User: The target is a DUF2577 domain-containing protein from Bacillaceae.

Target sequence: MALSDKIKKHSLKAGEIENPVRIFDADVVSTNPVSIRLMNNNKLILSEESFIIPKSLTDYTVQVQTPRGIETHTVLNALRIGDNLKVAAIQGGGFYYVLDRVSN

Starting binder: SELERFIRSLGFDDETVSEILDFFARFYRRLRRRGILRDERKIRRLFFRMFKELYKEGSNGDDQEDVHVFRVMAIIYQKFMRILRRYLRRNS

The two are predicted to dock like this:
């Protein structure tokens, strides 16, 4: 079992959580590497050392049961310039997790 | 150590405490080898790179689980940085 899996099963004590998670709007301003802009503020552009992109918001593979058997398909879901996002700010800011795209 | 006591205070079992300590021990050794102990931007970049590798090793989780893992490691990283800053100040 990987370390991240062990941590997933653990709850933090209430007294050890001092900065609640906050949700912000963001948009993708570049890719390769990805950068995002918080709250449409050009002074708040984050680079890769400030946020995590979940595996679901990348190009990822799945196995699909078909009449021909199990096939491997690629889901093309990587972030694109102009995508609108919700992001979680962790520990009072400075650490961000990209939650999902939102409709334009 | 101060970091170990902090990690134990979060309620992890002994095996998990040891693995988290190993992560931060490797992190510290890399910081020293690169000579970047006083460059917090570069320290932060290395932390994110090492965390992303740890994250890739895990199974696919839902967003809530993945945010939780990141939040835990960020909390510990912030404690690590407080300890490091204190050490550097006293040994300048």

Advisor: Every structure described here, and every gain, loss or tie, is computed rather than measured.

User: What does R71P do to the binder?

Advisor: R71P ranks far lower than the start, which remains the working design. In helix 4, the binder's Arg71 hydrogen-bonds to the backbone of target Asn19 and lies against Val21 and Ile90. With proline, no reliable binding arrangement emerges. Proline cannot supply that bond and probably distorts the helix too.

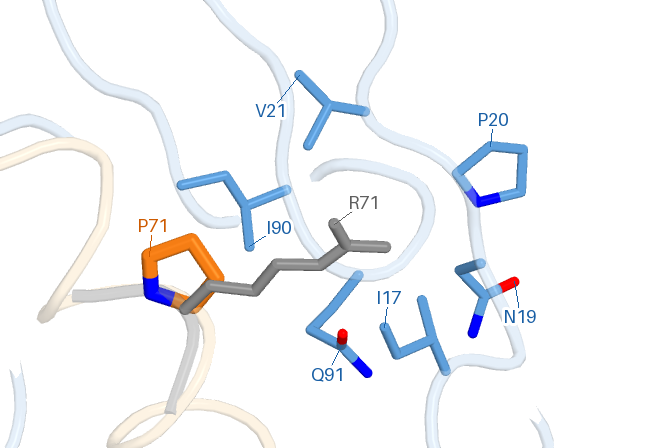
R71P is overlaid on the earlier pose near target Asn19, Val21 and Ile90, with the old side chain gray, the new one orange and target residues blue. Dashes in these pictures mark polar contacts in a single prediction; only those that persist from model to model count as bonds in the text.

User: What about G11H?

Advisor: G11H is predicted to be harmless, but is not kept. This loop glycine only grazes target His10. Histidine rests against target Lys13, while binder Phe12 loses target Ile7, possibly an even trade.

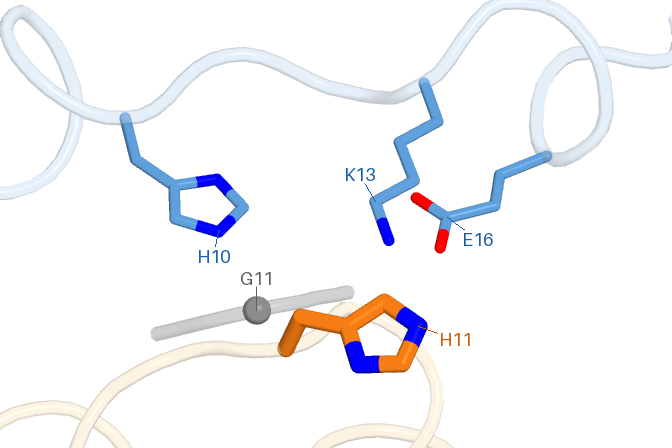
G11H is shown with target His10, Lys13 and Glu16.

User: And H68Y?

Advisor: H68Y ranks about the same, so histidine stays. Binder His68 hydrogen-bonds to the target backbone at Ile7 and His10. Tyrosine bonds to the backbone at His10 and Leu12 and still touches Ile7, suggesting that either polar ring can serve here.

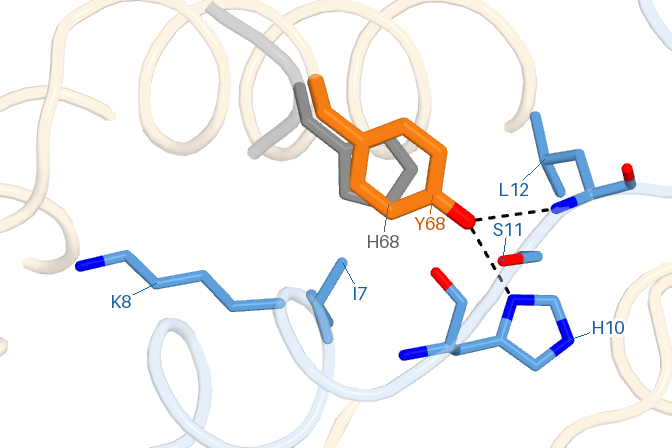
H68Y is shown with target Ile7, His10 and Leu12.

User: How does F48I fare?

Advisor: F48I is predicted to bind better and becomes the working design. In helix 3, phenylalanine spreads over target Glu49, Ser50, Phe51, Ile52 and Phe95, whereas isoleucine keeps just the hydrophobic Ile52 and Phe95. Binder Tyr55 gains target Ser4 and Lys8, and binder Arg71 gains target Ile17, so the smaller side chain may let the helices settle more comfortably.

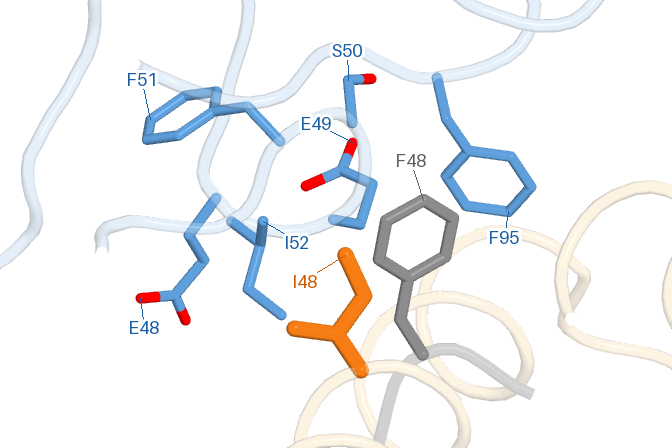
F48I is shown with target Ser50, Ile52 and Phe95.

User: What happens with F70K?

Advisor: Computed binding goes down sharply with F70K, and the change is dropped. Binder Phe70 sits among target Ile52, Ile90, Phe95 and Tyr97. The lysine candidate cannot be placed with confidence, probably because burying a charge in this hydrophobic patch is costly.

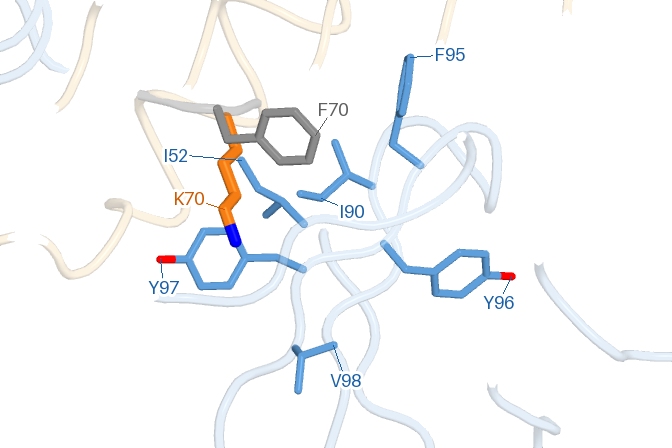
F70K is overlaid on the earlier pose near target Ile52, Ile90, Phe95 and Tyr97.

User: And D63P?

Advisor: D63P is predicted to be helpful and is carried forward. Aspartate merely brushes target Leu99, and proline brushes Tyr97 and Leu99, so direct contacts explain little. Nearby, a backbone hydrogen bond to target Lys8 passes from binder Ser59 to Gly58. Proline may steady the beginning of helix 4, where its rigid ring is easier to accommodate than mid-helix.

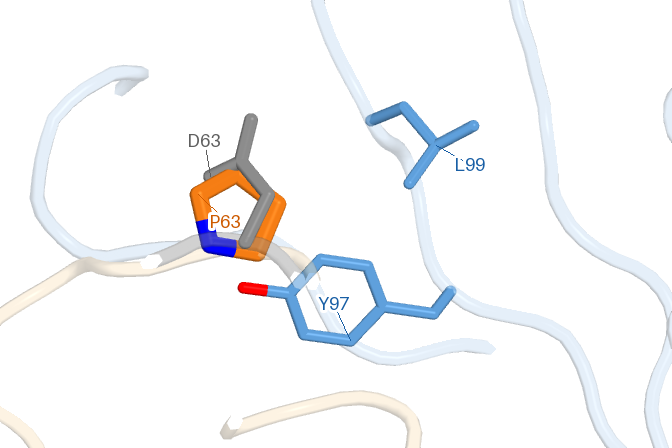
D63P is shown with target Tyr97 and Leu99.

User: What does V67L do?

Advisor: Predicted binding is much weaker with V67L, so valine stays. Binder Val67 nestles against target Val21, Ile90 and Tyr97. Leucine gives these up for Leu99, and binder Ile75 loses target Gln91. Both side chains are hydrophobic, which points to shape as the problem.

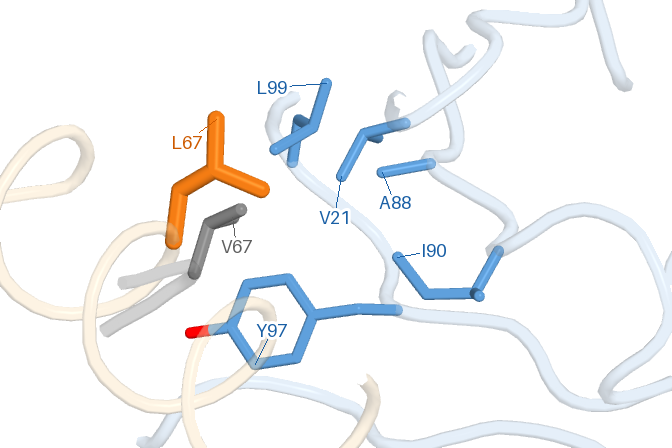
V67L is shown with target Val21, Ile90, Tyr97 and Leu99.

User: What about V67S together with Q78L?

Advisor: The pair ranks far lower and is set aside. The candidate has no dependable pose. Serine would offer little to the hydrophobic patch around binder Val67, and leucine cannot make binder Gln78's hydrogen bond to target Gln91. Either change, or both, could be responsible.

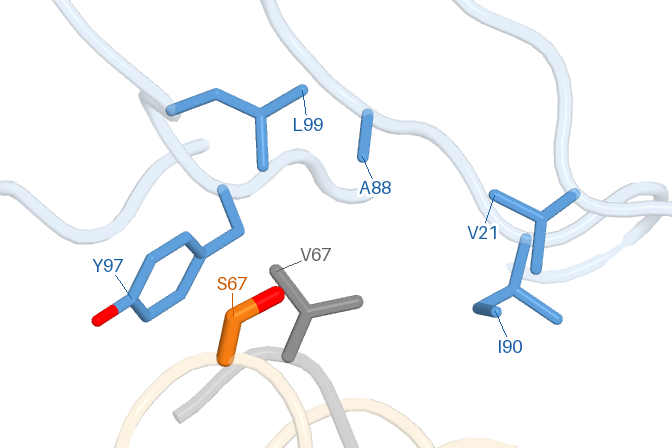
V67S is shown with target Val21, Ile90 and Tyr97.

User: And V67M?

Advisor: V67M is predicted to bind worse and is not adopted. Methionine holds target Ile90 and Tyr97 but loses Val21, and binder Asp66 lets go of target Tyr97. Its flexible chain may preserve more of valine's fit than leucine does, which would explain the smaller penalty.

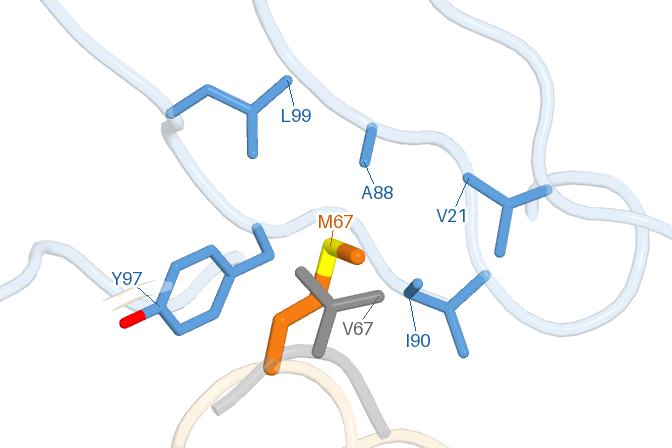
V67M is shown with target Val21, Ile90 and Tyr97.

User: How do I48Y and Y77M do together?

Advisor: They are predicted to be harmful as a pair, and neither is kept. Binder Tyr48 covers the same broad surface phenylalanine did and hydrogen-bonds to the backbone of target Ser50. Binder Met77 keeps tyrosine's contact with target Phe95, while binder Val67 loses target Ile90. A bulky ring at 48 is a plausible cause, given F48I, but the effects are not separated.

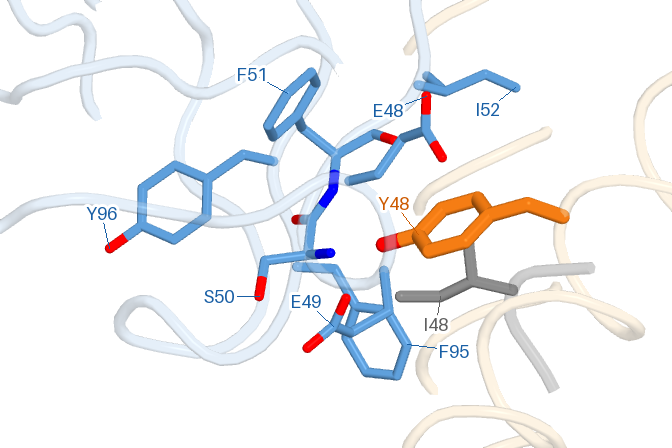
I48Y is shown with target Ser50, Ile52 and Phe95.

User: What about D66H?

Advisor: Computed binding is essentially unchanged with D66H, and aspartate stays. Both residues touch and hydrogen-bond to target Tyr97, so the negative charge appears dispensable.

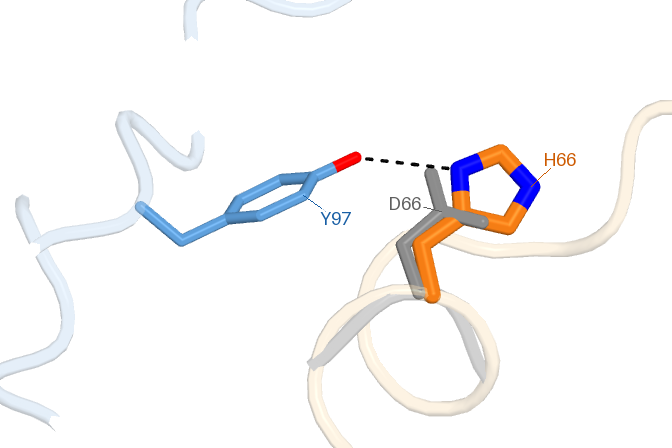
D66H is shown with target Tyr97.

User: And K52G?

Advisor: K52G ranks lower and is dropped. Binder Lys52 hydrogen-bonds to the backbone of target Phe51 and lies along target Ile52. Glycine makes no lasting contact and may also loosen helix 3.

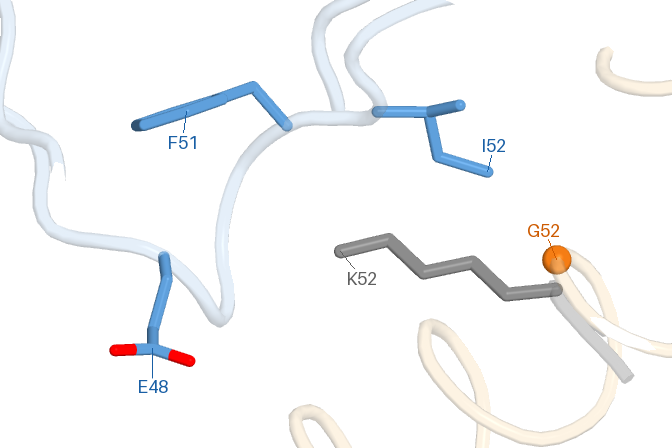
K52G is shown with target Glu48, Phe51 and Ile52.

User: How does F51I fare?

Advisor: Predicted binding is stronger with F51I, which joins the working design. Both side chains touch target Ile52, but now binder Ile48 and Tyr55 reach it too, and Tyr55 also meets target Tyr97. Removing the ring seems to let its neighbours close in.

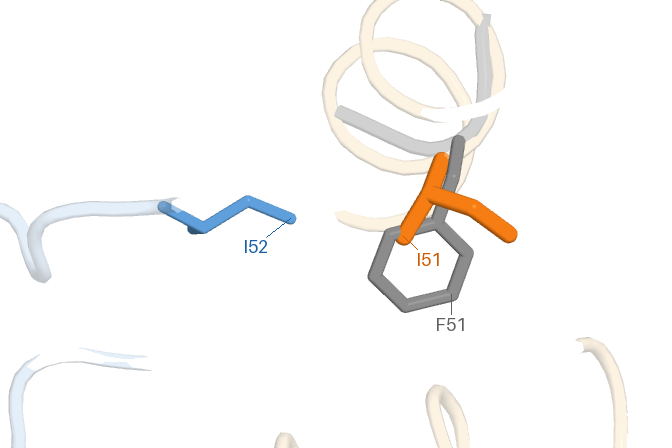
F51I is shown with target Ile52.

User: What does I75T do?

Advisor: I75T is predicted to be neutral and is not carried forward. Threonine replaces isoleucine's packing against target Gln91 with a hydrogen bond. Binder Gln78 loses its own bond to that residue, perhaps cancelling the benefit.

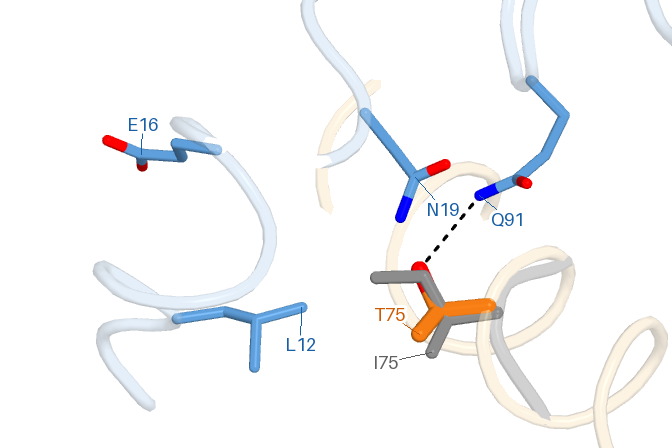
I75T is shown with target Leu12 and Gln91.

User: What about S9Y with Y55L?

Advisor: Computed binding goes up, and both changes enter the working design. In helix 1, binder Ser9 only skims target Lys13 and Glu16, whereas Tyr9 hydrogen-bonds to Lys13 through its own backbone. Binder Leu55 keeps target Ile52 but gives up Tyr97, which binder Pro63 now meets. Neither change can be credited alone.

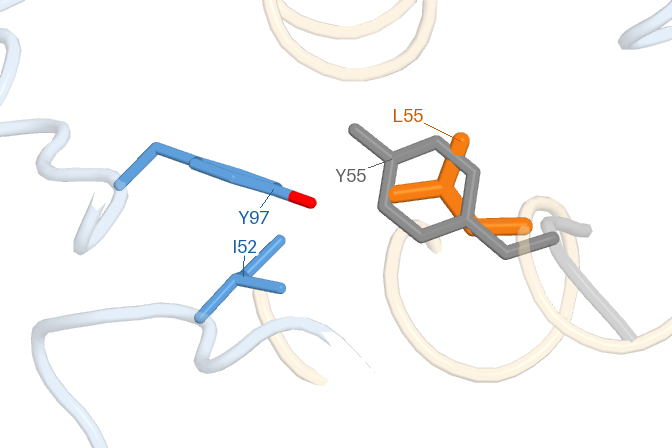
Y55L is shown with target Ile52 and Tyr97.

User: And G58K?

Advisor: G58K is predicted to bind worse, so glycine stays. Both residues hardly touch target Ser4 and Asp5, leaving no clear local explanation. Elsewhere, binder Ile20 loses target Leu3 and binder Lys52 loses its bond to target Phe51. The loop may need glycine's flexibility.

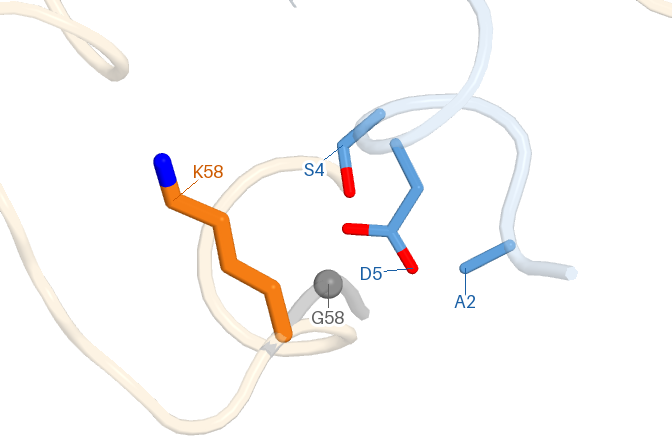
G58K is shown with target Ala2, Ser4 and Asp5.

User: What happens with F70E?

Advisor: F70E is predicted to be very harmful and is discarded. Without the ring against target Ile52, Ile90, Phe95 and Tyr97, no convincing complex emerges. Taken with F70K, this suggests the patch rejects either charge.

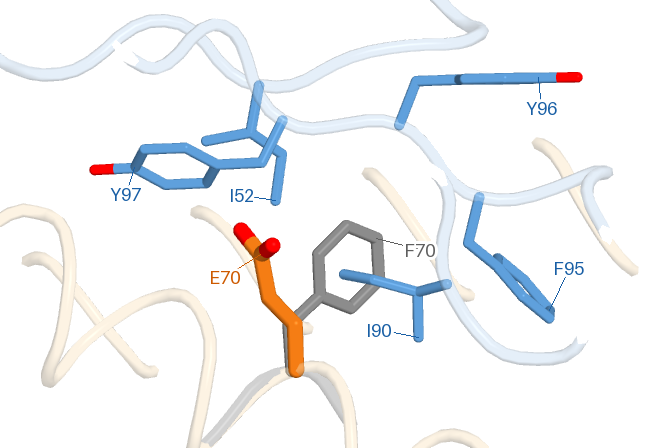
F70E is overlaid on the earlier pose near target Ile52, Ile90, Phe95 and Tyr97.

User: And R71V?

Advisor: R71V ranks far lower, so arginine stays. Valine keeps target Ile90 but loses Val21 and the bond to Asn19, while binder Val67 also loses target Val21 and Ile90. Since both valine and proline fare badly, arginine's reach and hydrogen bonding probably matter beyond any effect on the helix.

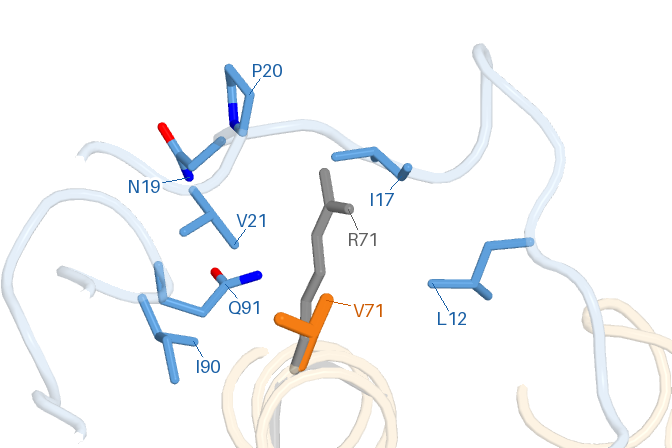
R71V is shown with target Asn19, Val21 and Ile90.

User: Which design ranks highest overall?

Advisor: The one carrying S9Y, F48I, F51I, Y55L and D63P, which is predicted to bind far better than the start, with a confidently modelled interface.

Its sequence: SELERFIRYLGFDDETVSEILDFFARFYRRLRRRGILRDERKIRRLFIRMIKELLKEGSNGDPQEDVHVFRVMAIIYQKFMRILRRYLRRNS

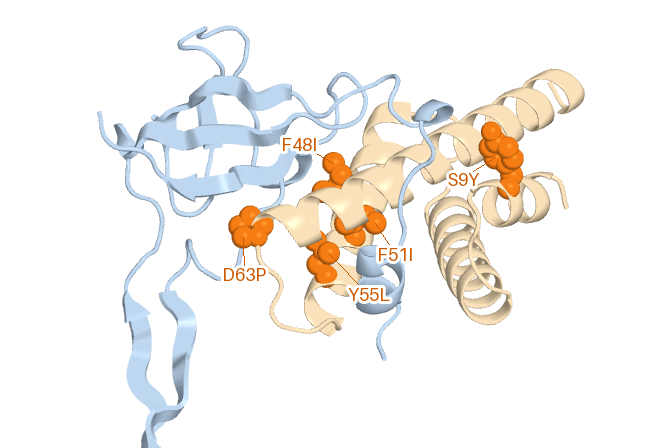
The whole complex shows the target in pale blue, the binder in pale orange and side chains changed from the start as orange spheres.

User: What does this target want from a binder?

Advisor: The predictions favor an interface centred on binder helix 4. It needs a large hydrophobic residue, Phe70, among target Ile52, Ile90, Phe95 and Tyr97; a compact Val67 against target Val21, Ile90 and Tyr97; and a long hydrogen-bond donor, Arg71, reaching the backbone of target Asn19.

On helix 3, they favor isoleucine over phenylalanine at 48 and 51, gathered around target Ile52, with Lys52 bonding to the target backbone. Glycine suits binder position 58 and proline suits 63, while Tyr9 and Leu55 are supported only as a pair. Positions 11, 66, 68 and 75 tolerate the alternatives tried.

The predictions argue against a charge at 70, longer side chains at 67, short ones at 71 and glycine at 52. Here, a side chain's fit appears to matter more than how much of the target it touches.